# Substitutions in a helical minibinder against a DUF2845 protein

Target, a DUF2845 domain-containing protein from Geopsychrobacteraceae (possibly a single domain of it): MKTAFFYILTAVVLSLPATDSFALRCGSKLVAEGDYKYKVLLACGPPVSREVIGYIDREQRDERIRVMKIEEWIIKSNNVYYRLEFEGNVLVNVDWVDRQ

Starting binder, 69 residues: NIAQEIEQQIRELREQLEELERILRNIQSAVTTRSSGAGSDVIAMLYEEIIEIQEELEYYEELLELLKD

Backbone model:
């Protein structure tokens, strides 16, 4: 049973849900989902492009209330382009851009 | 609850603003004897972010006041 306990503990650690924070390395620094926009600026420098691509709205009492801005950054790191998406000032998505 | 969401956003923005101001003070105190350059670019980017956060705070504080009516 002790060896089974060891394998179960190891398997649990390795099988943690990959609700993946995608990490981006800029030089010696890492940025990941959950980081604030200013941390991305400090780690990666200015984006190649930035654009507001949408908003999050809530409805209350028959009013639409704009509660958050969605912003897209394109970051070049190690000759690879990455698409970063922020909800407000929080990084929520990192994708690779096609490197054609 | 939208008001609670907005209150949370305000707290997070204030936290970010406080940290940015601290970072700026540290960078500016370290750049006393060197000419401007890479440090100047970073400072400009941080000031721009601070302005954006201040504008966001103004928006959210105004919005929260309206929601309390």
């Amino acid at each position: 049973m002790k060896t089974a306990f060891f394998y179960i503990l190891t398997a649990v650690v390795l099988s943690l849900p990959a609700t993946d924070s995608f990490a981006l390395r800029c030089g010696s620094k890492l940025v990941a989902e959950g980081d604030y926009k200013y941390k991305v600026l400090l780690a990666c420098g200015p984006p190649v492009s930035r654009e507001v691509i949408g908003y999050i709205d809530r409805e209350q009492r028959d009013e639409r209330i704009r509660v958050m801005k969605i912003e897209e950054w394109i970051i070049k790191s190690n000759n690879v382009y990455y698409r970063l998406e922020f909800e407000g000032n929080v990084l929520v998505n990192v994708d690779w851009v096609d490197r054609q | 609850n939208i008001a609670q969401e907005i209150e949370q956003q305000i707290r997070e923005l204030r936290e970010q603003l406080e940290e940015l101001e601290r970072i700026l003070r540290n960078i500016q105190s370290a750049v006393t004897t060197r000419s401007s350059g890479a440090g100047s670019d970073v400072i400009a980017m941080l000031y721009e972010e601070i302005i954006e956060i201040q504008e966001e705070l103004e928006y959210y504080e105004e919005l929260l006041e309206l929601l309390k009516d």

The site includes a helical patch of the target (K37, Y38, L41, L42) and a stretch of strands carrying R50, R58 and I65 to M68. The binder lays two helices across it. Every structure and outcome here is computed, not measured.

Substitutions always refer to the binder. Each design is made from the best one so far, the incumbent, and compared with it.

## Along helix 2

Does D41E+E56M make this binder stickier to the target?

Result: Yes, it is predicted to be stickier. On helix 2, D41 has no steady partner, whereas the longer E41 reaches target P46. Nearby, binder V42 settles against target P46 and binder M45 against target P47. M56 gives up the glutamate's salt bridge to target K69 and hydrogen bond to target N89, which binder Q16 now bonds to instead. Better packing on the prolines may outweigh the lost polar contacts, though neither substitution can be credited alone. Both are carried forward in the new incumbent.

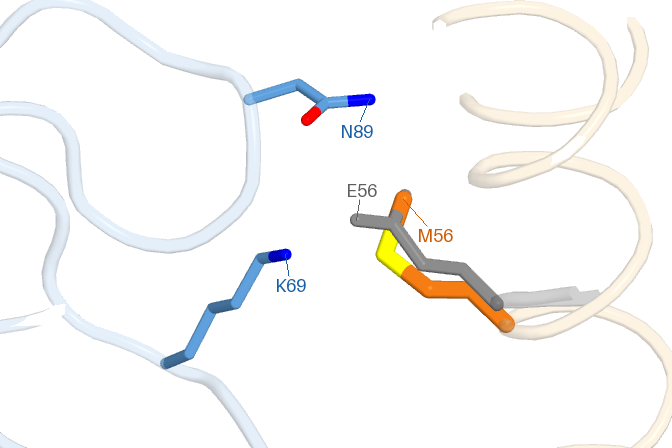
E56M near target K69 and N89, with the old side chain gray, the new one orange and target residues blue. These views use one predicted model apiece and draw its polar contacts as dashes; the discussion ignores those that don't recur across predictions.

Is the I2L+Y60E variant an improvement over the incumbent for binding the target?

Result: No, it is a predicted step backward. The pose shifts, and position 2, at the start of helix 1, leaves target R58 and Q60 for R61. Y60 on helix 2 lies against target V67 and hydrogen-bonds to its backbone; E60 trades this for a salt bridge to target R66. Binder E5 also loses its pairing with target R58. The new charge pair apparently cannot repay these losses.

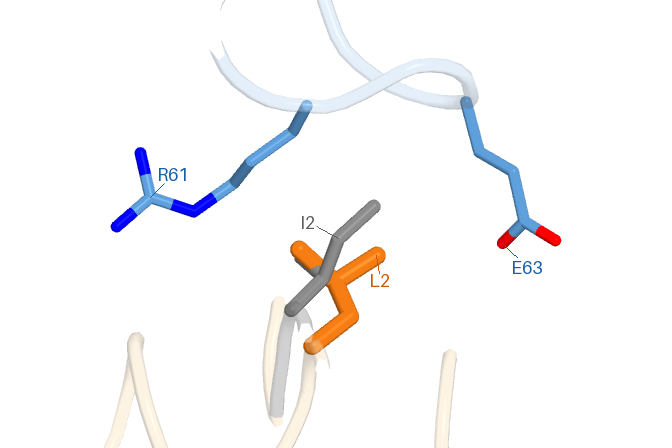
I2L with target R61 and E63, the old binder laid onto the new pose.

What consequence does E49Q+E52L have for binding?

Result: Essentially none; predicted binding is unchanged. In the incumbent, both helix 2 glutamates form salt bridges with target K37, and E49 also hydrogen-bonds to target N89. Neutral Q49 simply rests against that lysine, while L52 finds no steady partner. This suggests that the charge pairs add little, perhaps because water solvates such groups well. The incumbent stays.

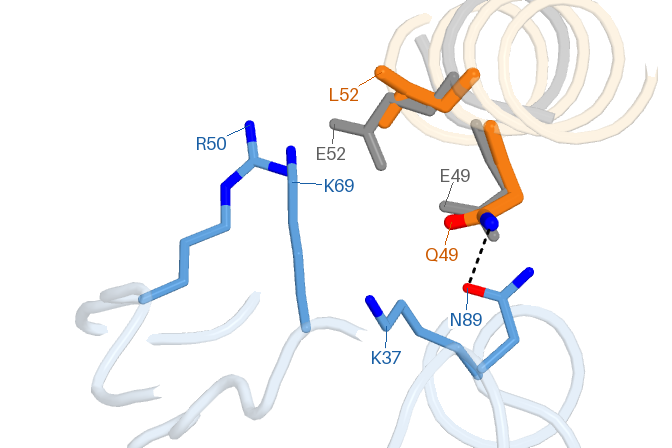
E49Q+E52L with target K37, R50, K69 and N89.

## Facing the target's strands

How does Q9R+E48G look for binding?

Result: Poor; modelled binding deteriorates. R9 on helix 1 keeps the glutamine's contact with target M68 but brings a positive charge close to target R58. G48 removes a salt bridge to target R50, and although binder E49 and E52 take over that pairing, binder V42 and M45 lose packing around the target's prolines. Charge repulsion and glycine's tendency to loosen a helix are both plausible causes.

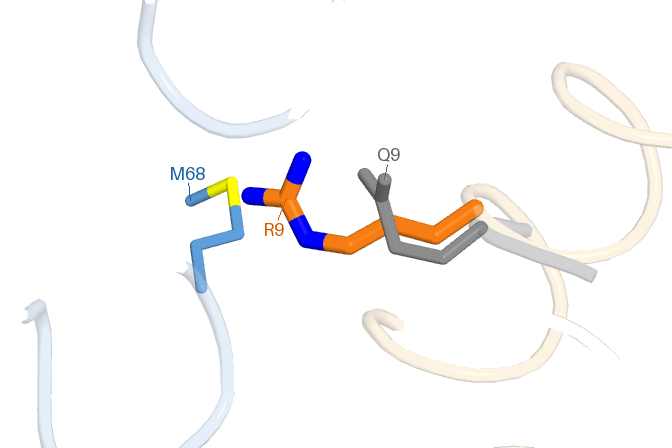
Q9R beside target M68.

How would you describe the impact of L20M+Y60R on binding?

Result: Negative, most likely, according to the prediction. M20 on helix 1 sits against target Y38 as the leucine does. R60 preserves the hydrogen bond to the backbone of target V67 but loses the tyrosine's packing on that residue. Both designs that replace Y60 fare worse, hinting that its ring matters, although each carries another substitution.

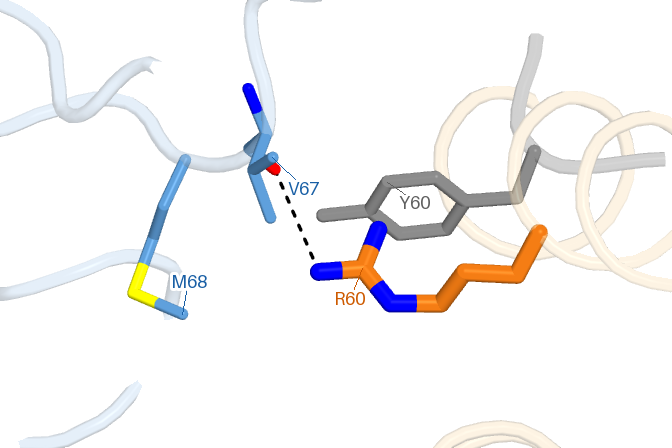
Y60R with target V67 and M68.

Would E5A+L63Q hurt how this binder sticks to the target?

Result: Yes, it is predicted to hurt. Alanine at position 5 of helix 1 cannot form the salt bridge to target R58. Late in helix 2, Q63 swaps leucine's nonpolar contact with target I65 for a hydrogen bond to target Q60. Binder I2 also comes away from target R58 and Q60, so this end of the interface seems to loosen.

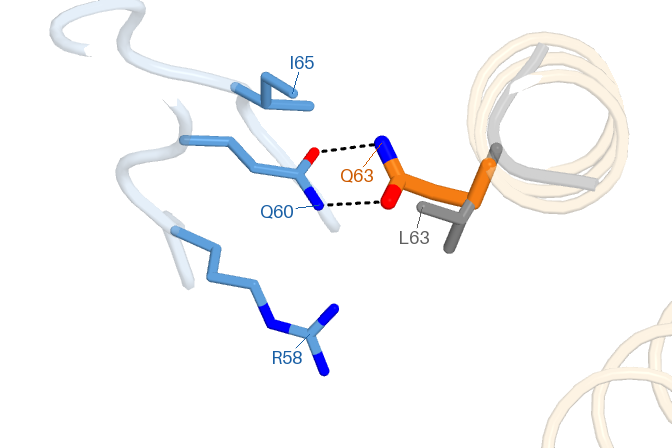
L63Q with target R58, Q60 and I65, the old binder laid onto the new pose.

Does I23T+M56R make this binder stickier to the target?

Result: No, it is expected to be less sticky. I23 on helix 1 fits against target Y38 and L42, which the smaller, more polar threonine only grazes. Binder Q16 also loses its packing on target Y38. R56 makes more contact than the methionine, meeting target G88 and hydrogen-bonding to target N89, but this seems not to offset the thinner cover on the hydrophobic patch.

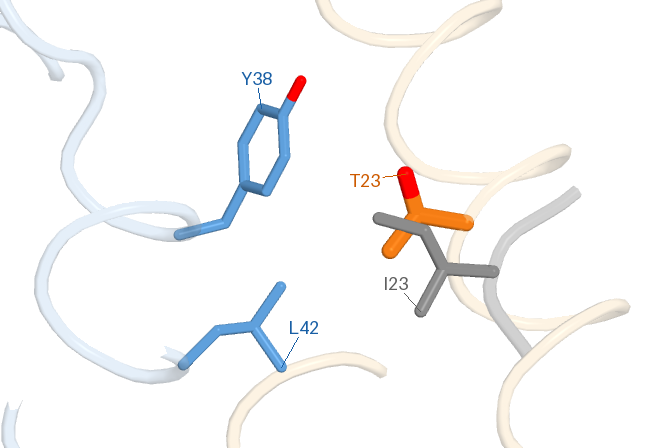
I23T with target Y38 and L42.

Is the E5N+E48D variant an improvement over the incumbent?

Result: No, it is a large step backward in the prediction. Neutral N5 loses the salt bridge to target R58. D48 keeps its charge but, being one carbon shorter, no longer pairs with target R50. The bridge from binder E49 to target K37 goes too. Asparagine and aspartate also favor helices less than glutamate does, which may add to the cost.

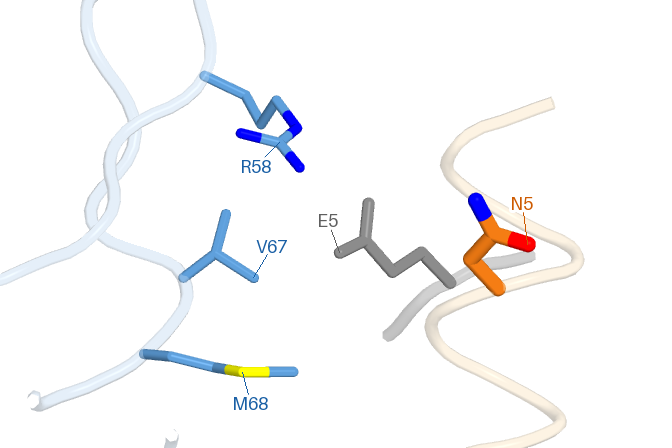
E5N with target R58, V67 and M68.

## Around target Y38 and I65

What consequence does Q16W+Y59E have for binding?

Result: Predicted binding becomes much weaker. In the incumbent, Q16 on helix 1 nestles against target Y36 and Y38 and hydrogen-bonds to target N89, while Y59 on helix 2 bonds to the backbone of target R66. The variant has no reliable placement on the target, so its contacts cannot be read. Tryptophan may be too bulky here, and glutamate may fail to stand in for the tyrosine.

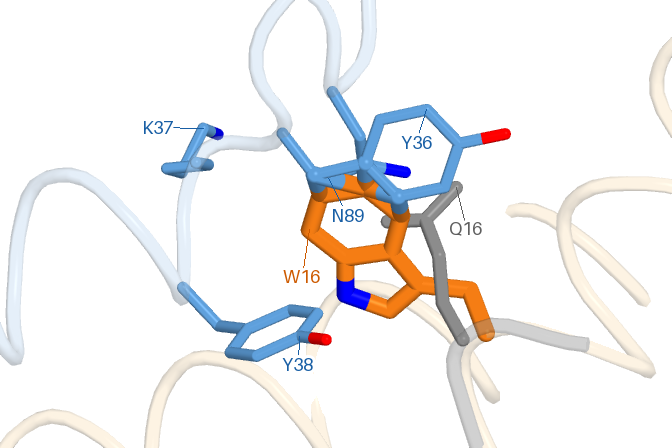
Q16W with target Y36, K37, Y38 and N89.

How does L13I+L46M look for binding?

Result: Very poor; computed binding deteriorates sharply. L13 on helix 1 only brushes target N89, and I13 has no steady contact. L46 on helix 2 covers target L41 and L42, whereas M46 retains only L42, and binder V42 slips off target P46. These modest changes do not fully explain so large a drop; the leucines may also help the binder's helices fit together.

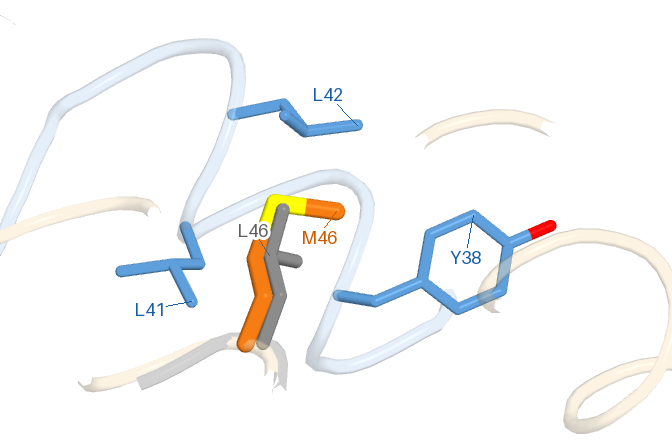
L46M with target Y38, L41 and L42.

How would you describe the impact of L20F+L67V on binding?

Result: Strongly negative, most likely, as modelled. L20 lies against target Y38, and L67, near the end of helix 2, lightly touches target Q60, R61 and I65. With the substitutions, the binder's position becomes too uncertain to assign contacts. A rigid phenyl ring might crowd target Y38, or valine might weaken the end of the helix.

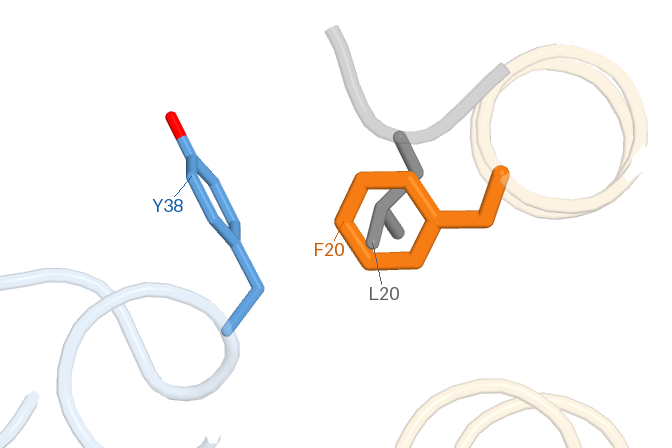
L20F beside target Y38.

Would E19A+L63F hurt how this binder sticks to the target?

Result: Yes, it is predicted to hurt badly. E19 on helix 1 leans on target Y38, which alanine scarcely reaches. F63 still meets target I65, as the leucine does. Less cover on the tyrosine and an awkward fit for the larger ring are possible reasons, but the contacts leave the size of the loss unexplained.

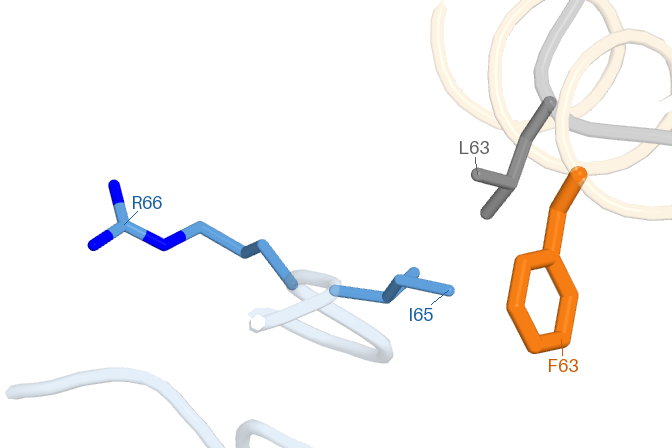
L63F with target I65 and R66.

## From target R58 to the helical patch

Does E12D+L63Y make this binder stickier to the target?

Result: No, it comes out less sticky in the prediction. D12 on helix 1 loses the glutamate's faint contact with target Y36. Y63 leaves target I65 and only skims target R58 and Q60. Binder Y59 picks up target I65 and V67, but binder I2 and E5 lose their hold around target R58. Glutamine, phenylalanine and tyrosine at 63 all appear in poorer designs, suggesting that leucine's size and shape suit this spot.

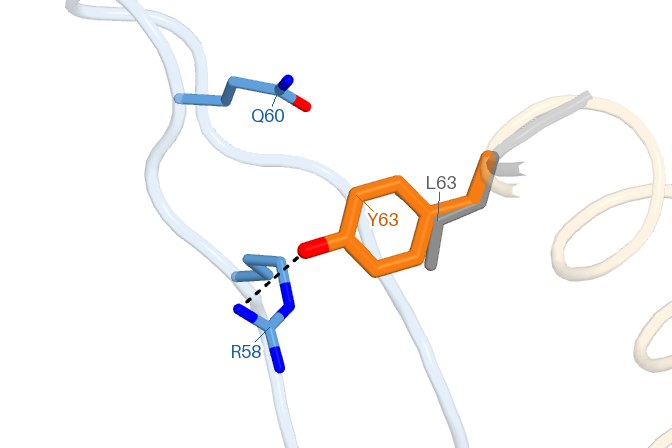
L63Y with target R58 and Q60, the old binder laid onto the new pose.

Is the L20I+E48D variant an improvement over the incumbent?

Result: No, it is predicted to be on par, and the incumbent stays. I20 keeps the contact with target Y38. D48 again loses target R50, but this time binder E52 pairs with that arginine. Since E48D is tolerated here, the large drop with E5N+E48D probably stems from E5N or from the combination.

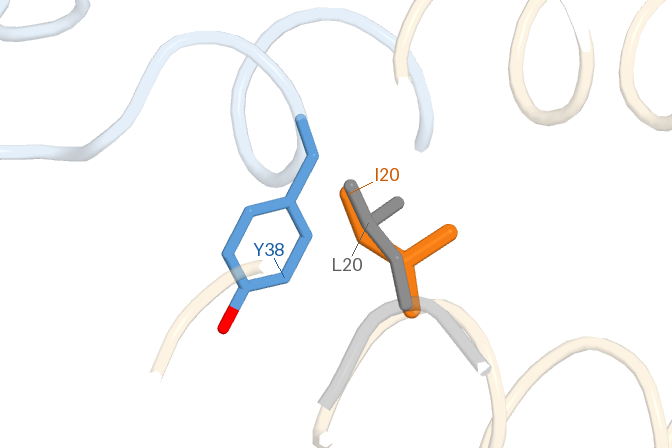
L20I beside target Y38.

What consequence does L20M+E49M have for binding?

Result: Predicted binding becomes stronger. M20 maintains the contact with target Y38. M49 gives up a salt bridge to target K37 and a hydrogen bond to target N89, and instead lies against target K37 and Y38. Binder E52 switches from target K37 to R50. A flexible nonpolar chain plausibly suits the lysine's carbon stem and the neighboring ring. L20M also appears in a poorer design, with Y60R, so E49M is the likelier contributor, but it is not tested alone. Both are carried forward in the new incumbent.

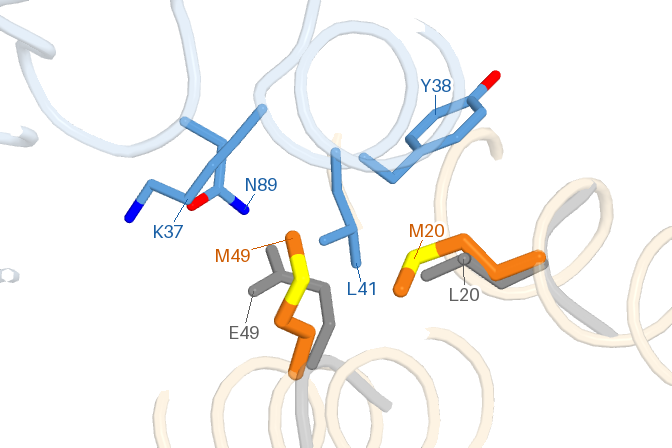
L20M+E49M with target K37, Y38, L41 and N89.

How does E5D+E41Q look for binding?

Result: Unremarkable, with predicted binding unchanged, so the incumbent stays. D5 preserves the salt bridge to target R58, unlike alanine or asparagine, and Q41 rests on target P46 as the glutamate does. Charge thus seems to matter more than length at 5, and length more than charge at 41.

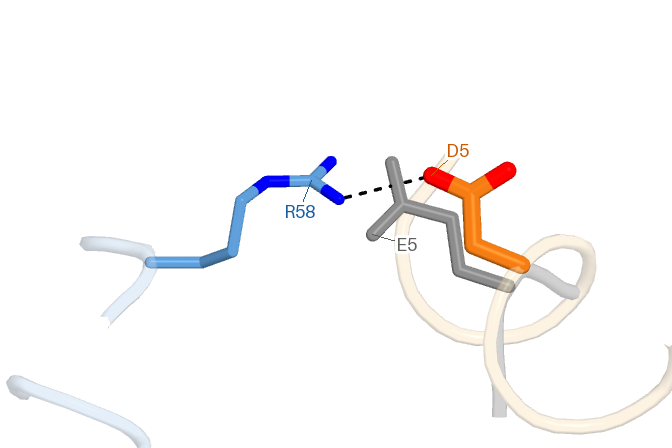
E5D beside target R58.

## What this target wants

The best design overall carries L20M+D41E+E49M+E56M and is predicted to bind far better than the starting binder.

Final sequence: NIAQEIEQQIRELREQLEEMERILRNIQSAVTTRSSGAGSEVIAMLYEMIIEIQEMLEYYEELLELLKD

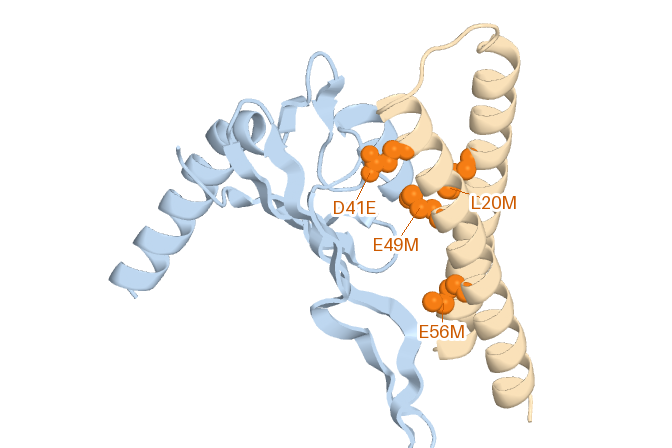
The whole final complex, with the target pale blue, the binder pale orange and side chains that differ from the start as orange spheres.

Because the substitutions come in pairs, preferences at single positions are inferences. The predictions favor close, largely nonpolar cover of target K37, Y38, L41 and L42. On the binder, that means methionine at 49, isoleucine at 23, leucine at 46 and a medium-sized, nonaromatic hydrophobic residue at 20, flanked by Q16 and E19. Binder V42 and M45, with glutamate or glutamine at 41, extend the packing onto the target's proline loop.

Along the strands, the predictions favor an acidic residue at binder position 5 for target R58, with I2 beside it, leucine at 63 for target I65, and tyrosines at 59 and 60 to hydrogen-bond to the target backbone. Salt bridges to target K37 and K69 appear dispensable, and binder E48 or E52 can each pair with target R50.

The predictions disfavor designs with bulky rings at binder positions 16, 20 or 63, smaller side chains at 19 or 23, glycine at 48, a positive charge near target R58, or a charged residue in place of either of those tyrosines.